# Fitting a Four-Helix Minibinder to the Hemin Binding Protein

A small helical protein that must grip a mixed surface faces a chemical problem. Greasy side chains need greasy neighbors, while charged and polar groups on the same surface lose water when covered and need partners in return. The target here was the hemin binding protein from Gammaproteobacteria, and the binder was a minibinder of 64 residues. All structures and all changes in binding described below were computed, not measured.

Target sequence: MMFKSKLATFVGALVLAGSSFAAQGIPQSCPGINAIQSEGLPNAGEIFQGMYLAYNVSNYATPSNWVFIMGPVMADSEEMALESSNGLLATMSGTPEPQNDNEGNWICEYDTNEPNVAALAIQADDMISPLRMARYLRRAH

Starting binder sequence: SKEEFLEKMSEKTYQNLKKFLYDFFESLAEKSGHLDESVEKVVTDEEIEETLYIFYEIYEEFKN

Co-folded model of the target and the binder:
Amino acid sequence: MMFKSKLATFVGALVLAGSSFAAQGIPQSCPGINAIQSEGLPNAGEIFQGMYLAYNVSNYATPSNWVFIMGPVMADSEEMALESSNGLLATMSGTPEPQNDNEGNWICEYDTNEPNVAALAIQADDMISPLRMARYLRRAH
Amino acid sequence: SKEEFLEKMSEKTYQNLKKFLYDFFESLAEKSGHLDESVEKVVTDEEIEETLYIFYEIYEEFKN
Repeated sequence: MMFKSKLATFVGALVLAGSSFAAQGIPQSCPGINAIQSEGLPNAGEIFQGMYLAYNVSNYATPSNWVFIMGPVMADSEEMALESSNGLLATMSGTPEPQNDNEGNWICEYDTNEPNVAALAIQADDMISPLRMARYLRRAH
Repeated sequence: SKEEFLEKMSEKTYQNLKKFLYDFFESLAEKSGHLDESVEKVVTDEEIEETLYIFYEIYEEFKN
């Protein structure tokens, strides 16, 4: 389904914009589902007219920082989006290996009971500053 | 078309995405380092509009 590819590309561009000066090692493994589920999804935001993404930033007991994204979900509020997304998180399965998307991103794709909802972990730089982030946002265009 | 989309887009939709992006980058920056400047100063309207169109395309695919 094309929306998962577009979502991964977009999130990857944001992560790369924030991380391009740190040495990024090739990840040896994806975050485990127990670690992801243990932290849950504390953040969600509306990205388009009732469509939300939920996310968390964590190392998940790995050597790298990761952005874990779940979505899109349709909801009437941020609170309902979090409830829906955390419910889906409980159904998550998979032991993916890190995959390079050929645009510089290392991506882990997990399964949930909703095949139209993506569950992705994308490797992020663990060293970032606001100025560096701003420069990379400009260049990601 | 992107041009037609931007003409029809509501200010609320634009501001909601802007908030999402700022919150997302603040979360990423907090985990990875220090935030010394407002993300608002460095995220341009052009970047927000490009992002909004991407999410509109995702929205259209999701609902279909």

The target's site combined a nonpolar strand surface (I47, F48, L53, Y55, V67, I69) with a helix presenting M133, A134, L137 and the positively charged R138. Between them ran a loop through D125, M127, I128 and S129. In the starting model, the binder's second helix lay over the strands with F20, F24 and F25, and its fourth helix added F55, Y59 and F62. Each mutant below was built from the best design so far.

## 1. F24W, F25I and E57D

The mutant carrying F24W, F25I and E57D was expected to weaken the complex with the target, and the starting design was kept. Binder F24 had packed against target L14, Y55 and V67, and F25 against L14 and M133. In the mutant, W24 reached I128, S129, P130 and M133 while I25 touched M127 and P130. D57 exchanged a salt bridge with target K6 for one with R138. The whole pose shifted, so the larger tryptophan may have fitted poorly, but the three mutations cannot be separated.

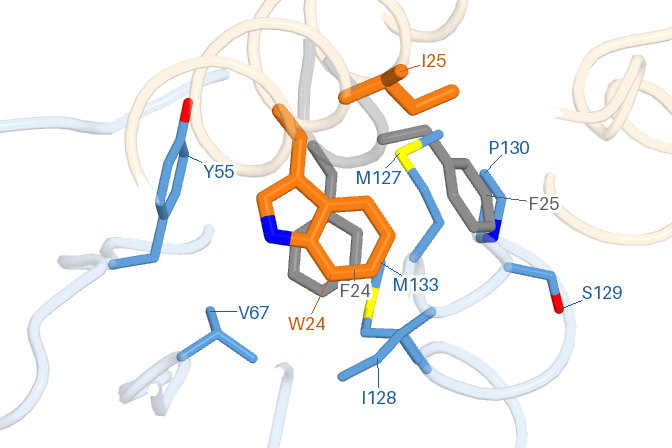
Binder mutations F24W and F25I near target Y55, V67, I128, P130 and M133, with the old side chains gray, the new ones orange and the target's residues blue. Throughout, dashed lines are the polar contacts of just the one model drawn; the text follows the consensus of the predictions, so the two can differ.

## 2. D23E, E61D and F62Y

For binding to the target, D23E, E61D and F62Y together were predicted to be neutral, and none was carried forward. At the edge of the second helix, residue 23 only grazed target Y55 before and after. On the fourth helix, D61 kept the salt bridge with target K6 but lost the contacts of E61 with M2 and F3. Y62 still lay against P72 and M74, though no longer N116. Tyrosine is also a large aromatic, which probably explains why most of that packing survived.

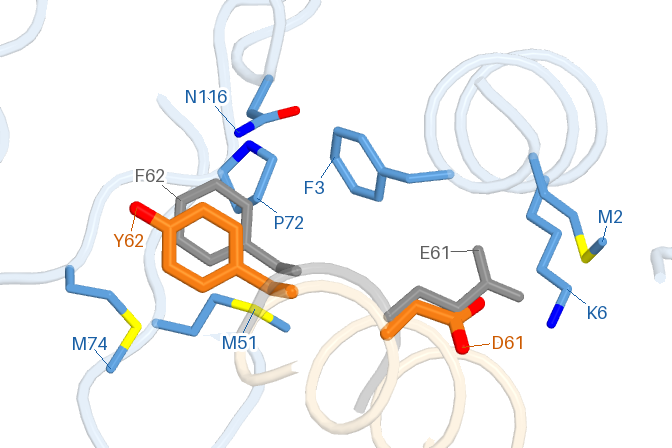
Binder mutations F62Y and E61D near target F3, K6, P72, M74 and N116.

## 3. K31W, L35W, E37V and Y59L

As for K31W, L35W, E37V and Y59L, the binder was predicted to end up binding far worse, and the best design so far stood. K31 had rested on target V57 from the second helix, and Y59 had packed against F48, M51 and M74 from the fourth. L35 had no lasting contact, and E37 made only a slight one with P130. The model could not place the mutant reliably, so it offers no new contacts to interpret. Losing the aromatic ring of Y59 may have contributed, but four mutations came together.

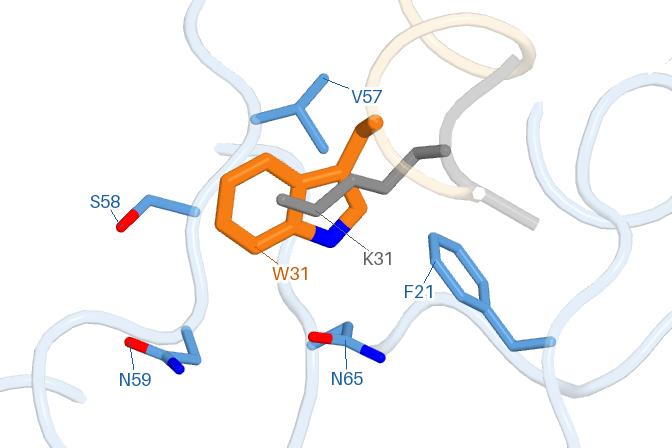
Binder mutation K31W near target V57, S58, N59 and N65.

## 4. F24R and F55Y

The mutant with F24R and F55Y was expected to weaken the complex severely, and it was set aside. F24 had packed against target L14, Y55 and V67, with its backbone hydrogen bonded to Y55. F55, on the fourth helix, had packed against F10, I47 and L53. No dependable placement emerged for the mutant. The likeliest reason is that arginine put a positive charge among nonpolar neighbors, although the share owed to F55Y is unknown.

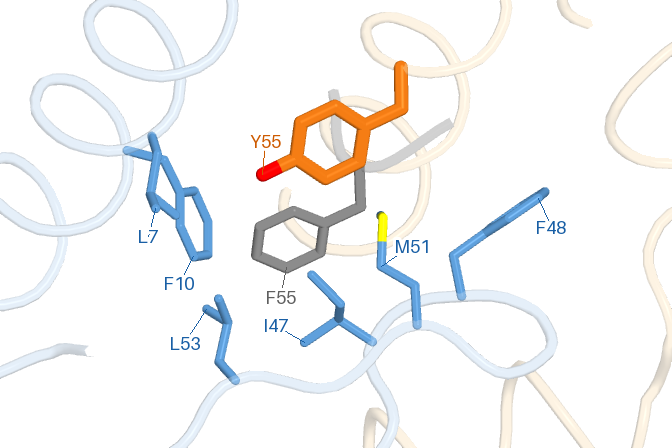
Binder mutation F55Y, laid onto the earlier design's pose, near target F10, I47, F48 and L53.

## 5. F5A, N16R, L28V and E47D

For binding to the target, F5A, N16R, L28V and E47D were predicted to be detrimental, so the best design so far did not change. A5 lost the contact that F5 had made with target F48, and D47 lost that of E47 with L137. V28 packed on V67, which L28 had only brushed. R16 gained a salt bridge with target E46, an attractive pairing of opposite charges, yet the mutant as a whole still fell behind. The smaller side chains at 5 and 47 plausibly left contacts unfilled, while the pose shifted around them.

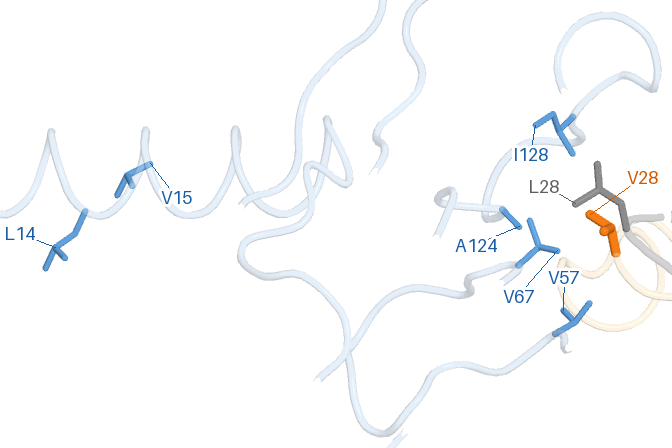
Binder mutation L28V near target V15, V57, V67, A124 and I128.

## 6. I54V and F62R

As for I54V and F62R, the binder was predicted to end up binding better, and both mutations were carried forward. Residue 54 had made no lasting contact as isoleucine; as valine it packed against target A134 and R138. At the end of the fourth helix, F62 had covered P72, M74 and N116, whereas R62 packed on P72 and hydrogen bonded to its backbone. Exchanging a greasy ring for a long polar side chain may suit this edge, but the pose also shifted, and the gain belongs to the pair.

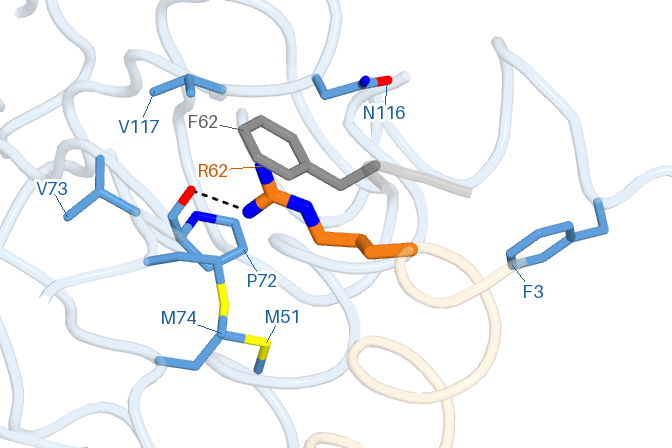
Binder mutation F62R near target M51, P72, M74 and N116.

## 7. M9L and S32K

The mutant with M9L and S32K was expected to leave the complex with the target unchanged, and neither mutation was kept. Residue 9, in a binder loop, had no lasting target contact in either form. S32, late in the second helix, had only skimmed target N65, while K32 packed on A124 and D125 and hydrogen bonded to their backbones. Lysine's length probably allowed that reach, but the new contacts brought no predicted advantage, and the model does not show why.

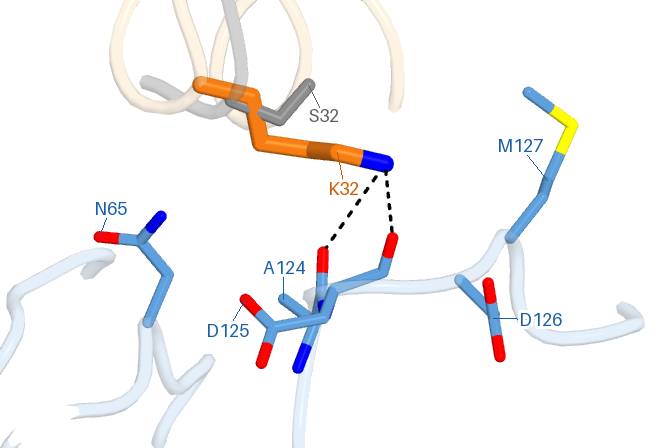
Binder mutation S32K near target N65, A124, D125 and D126.

## 8. V42F, F55E and E61L

For binding to the target, V42F, F55E and E61L were predicted to be strongly detrimental, and the best design so far was retained. V42 had packed on target M127; F42 moved to P130. F55 had packed on I47, A134 and L137, whereas E55 met F10 and I47. E61 had formed a salt bridge with R138, which L61 could not, and leucine lay against F3 and K6 instead. A negative charge at 55 beside nonpolar residues is a likely liability, though the pose shifted and all three mutations may have mattered.

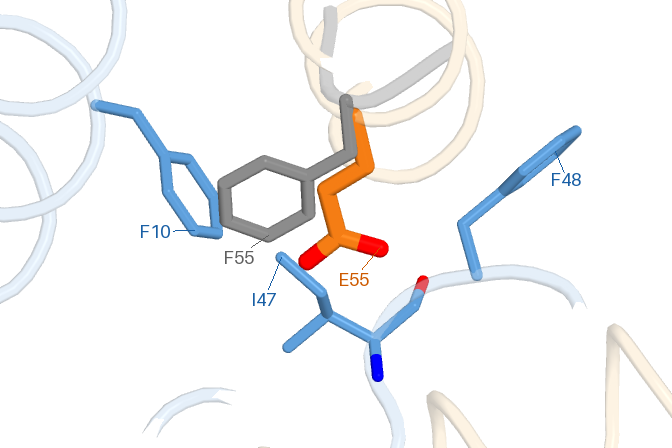
Binder mutation F55E, with the old binder laid onto the new pose, near target F10, I47 and F48.

## 9. D23G, F25L and E61D

As for D23G, F25L and E61D, the binder was predicted to end up binding about as well as before, and the mutations were dropped. G23 still barely met target Y55. L25 kept the contacts of F25 with M127 and P130 but lost those with I128 and S129. D61 lost the salt bridge that E61 had made with R138, perhaps because aspartate is shorter. Binder L28 gained packing on V67 and I128, which may have offset the losses.

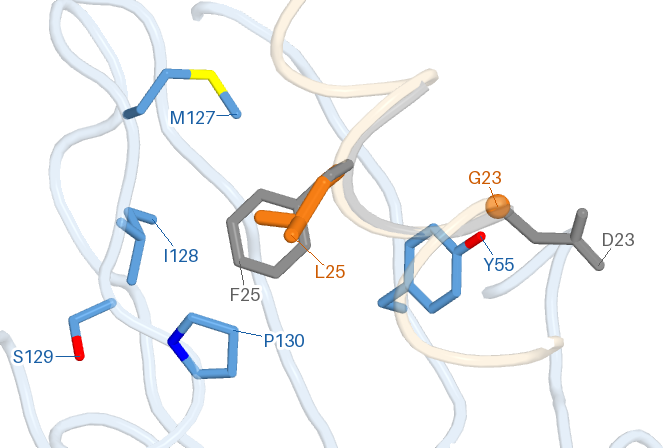
Binder mutations F25L and D23G near target Y55, M127, I128 and P130.

## 10. L28I, S32N, Y56K and I58M

The mutant combining L28I, S32N, Y56K and I58M was expected to strengthen the complex with the target, and all four mutations were carried forward. On the second helix, L28 had packed on target V57, while I28 packed on V67 and A124. N32 hydrogen bonded to N65 and to the backbone of A124, where S32 had barely made contact. On the fourth helix, K56 still packed on F48, as Y56 had. M58 gave up M51 for P72 and L137 and kept R138. Asparagine's polar side chain suited its polar surroundings, a plausible part of the gain that was never tested alone.

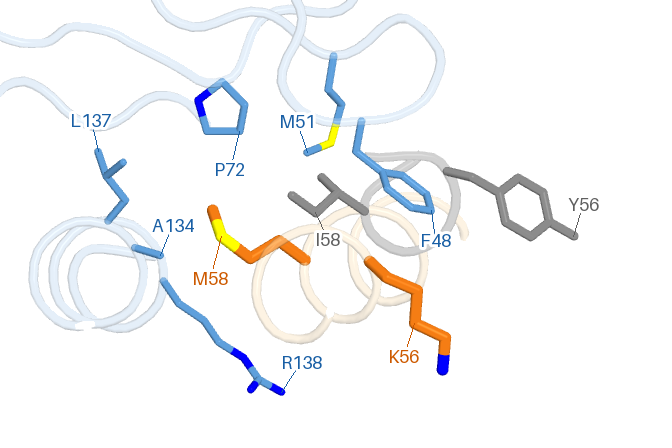
Binder mutations I58M and Y56K near target F48, P72, L137 and R138.

## 11. E46D, L52M, F55K and K56L

For binding to the target, E46D, L52M, F55K and K56L were predicted to be strongly detrimental, and none was adopted. E46 had made no lasting contact. L52 and K56 had both packed on target F48, and F55 on I47, A134 and L137. The model gave no trustworthy placement for the mutant, so its contacts cannot be compared. A charged lysine in place of F55 is the most suspect change, given the nonpolar neighbors, but it was not isolated.

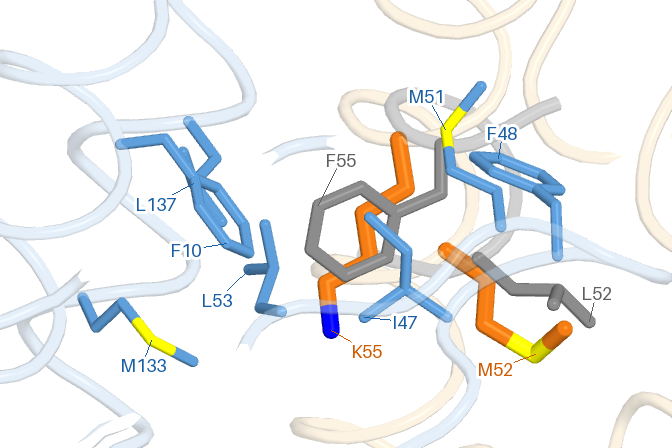
Binder mutations F55K and L52M near target I47, F48, M133 and L137.

## 12. F24W and L52T

As for F24W and L52T, the binder was predicted to end up binding worse, and the best design so far remained in place. W24 kept every target neighbor of F24 (Y55, V67, I69 and M133) and added I128. T52 still packed on F48, as L52 had. The listed contacts therefore do not explain the decline. Threonine is smaller and more polar than leucine, which may have weakened the packing on F48.

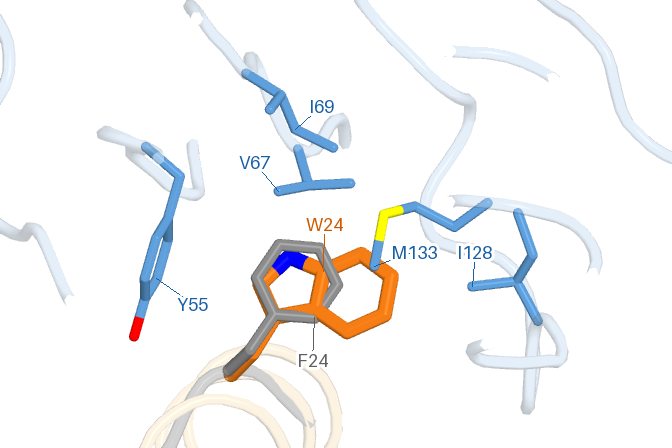
Binder mutation F24W near target Y55, V67, I69, I128 and M133.

## 13. F5I, F24K and F55M

The mutant with F5I, F24K and F55M was expected to weaken the complex severely, and it was not carried forward. F5 had packed on target F48, F24 on Y55, V67, I69 and M133, and F55 on I47, A134 and L137. With all three phenylalanines replaced, the predicted placement was unreliable. Lysine's charge at position 24 is the most plausible cause. M55 stayed nonpolar, and its own effect remains unclear.

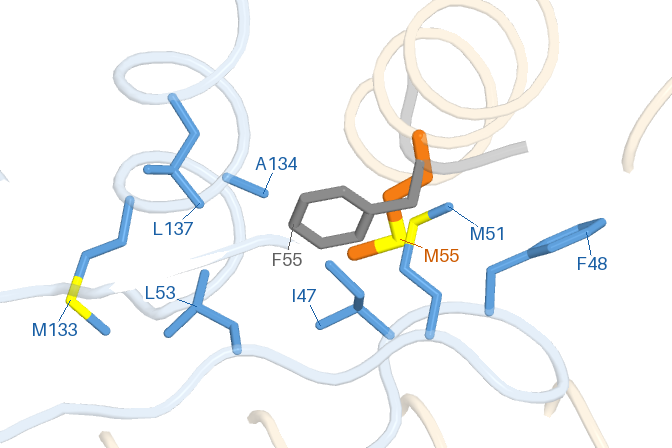
Binder mutation F55M near target I47, L53, M133, A134 and L137.

## 14. N16Y, K31S, E47I and M58Y

For binding to the target, N16Y, K31S, E47I and M58Y were predicted to be strongly detrimental, so the best design so far survived. Y16 lost the hydrogen bond from N16 to target E46. S31 kept V57 and hydrogen bonded to N65 but no longer packed on S58. I47 gave up P130 and the backbone of L131 for M133 and L137. Y58 left P72, L137 and R138 for F3 and M51. The loss of polar pairings at 16 and 47 may have hurt, within a pose that shifted overall.

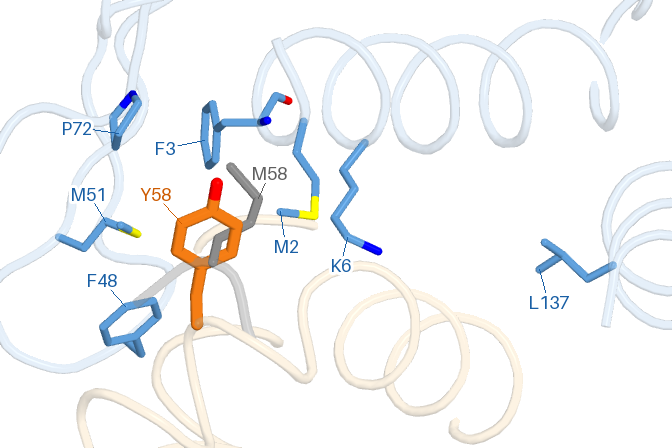
Binder mutation M58Y near target F3, M51, P72 and L137.

## 15. F24L and F25Y

As for F24L and F25Y, the binder was predicted to end up binding about as well as before, and neither mutation was kept. L24 held on to target Y55 and M133 but lost V67 and I69. Y25 packed on M127, I128 and P130 and hydrogen bonded to the backbone of I128. Leucine remained nonpolar, which probably made it tolerable at position 24, although a gain from Y25 could have masked a small cost.

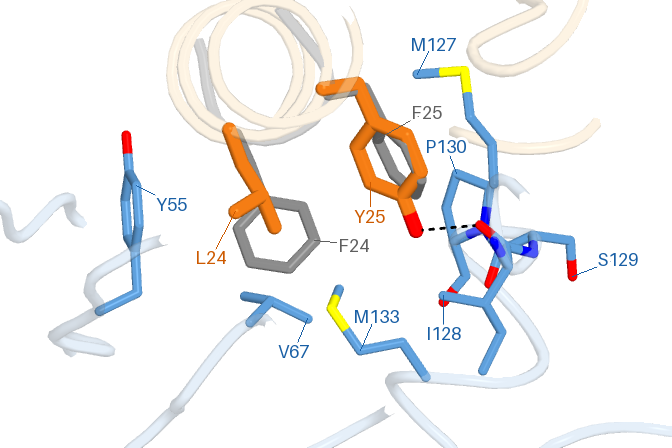
Binder mutations F25Y and F24L near target Y55, V67, I128, P130 and M133.

## 16. F25M, T51S and K63F

The mutant with F25M, T51S and K63F was expected to strengthen the complex with the target, and all three mutations were adopted. M25 packed on target M127, I128 and P130, gaining M127 but losing the contact of F25 with S129. S51 kept the hydrogen bond to the backbone of L131 but not the packing on P130. Near the binder's end, K63 had no lasting contact, whereas F63 packed on M51, P72, M74 and N116. This new nonpolar contact is a plausible source of the gain, though the three mutations were not separated.

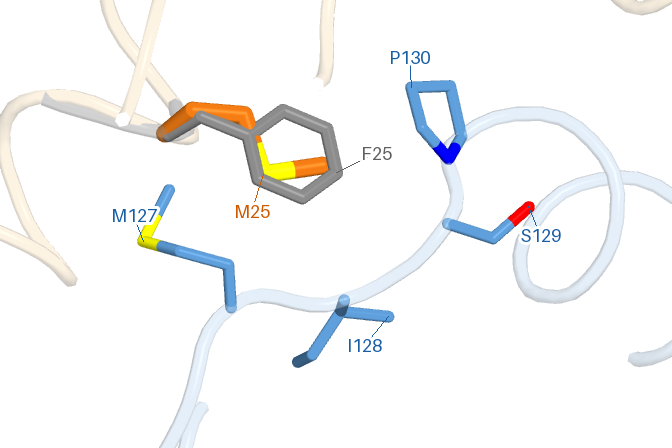
Binder mutation F25M near target M127, I128, S129 and P130.

## The final design

This last mutant was the best design overall, and it was predicted to bind far better than the starting design.

Final binder sequence: SKEEFLEKMSEKTYQNLKKFLYDFMESIAEKNGHLDESVEKVVTDEEIEESLYVFKEMYEERFN

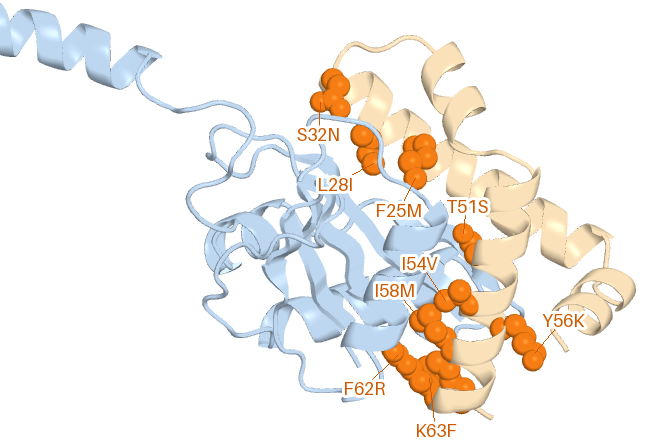
The whole final complex, with the target pale blue, the binder pale orange and the side chains that differ from the start shown as orange spheres.

## What this target wants from a binder

The predictions favor a nonpolar core at binder positions 20, 24 and 55, set against the target's strands and M133 and A134. At 24, phenylalanine served well and leucine was tolerated alongside F25Y. Both mutants with a positive charge there fared far worse, and both with tryptophan fared worse. At 55, every replacement tried (Y, E, K, M) came in a mutant that fared far worse, so keeping phenylalanine is prudent, although none was tested alone.

Position 25 was more forgiving. Leucine and tyrosine appeared in neutral mutants and methionine in an improved one, which suggests a flexible need for bulk near M127 and P130. Around target F48, the predictions favor keeping F5, L52 and Y59, since every mutant that altered them lost ground. K56 also packed there acceptably.

The rim calls for polar side chains with partners: N16 for target E46, N32 for N65 and the backbone of A124, E47 for S129 and the backbone of L131, and R62 for the backbone around N116, L137 and R138. E61 can pair with R138, yet aspartate was tolerated there, so that salt bridge seems helpful at most. Beside these, V54 and M58 supply modest nonpolar contacts along the target's helix, and F63 covers M51, P72 and M74.

What to avoid, on these predictions, is charge buried at 24 and probably at 55, and the loss of polar partners at the rim. A new contact is not enough by itself: R16 and K32 both gained plausible ones without a predicted improvement. Because most mutations traveled in groups, these lessons are best treated as starting hypotheses for single-mutation tests.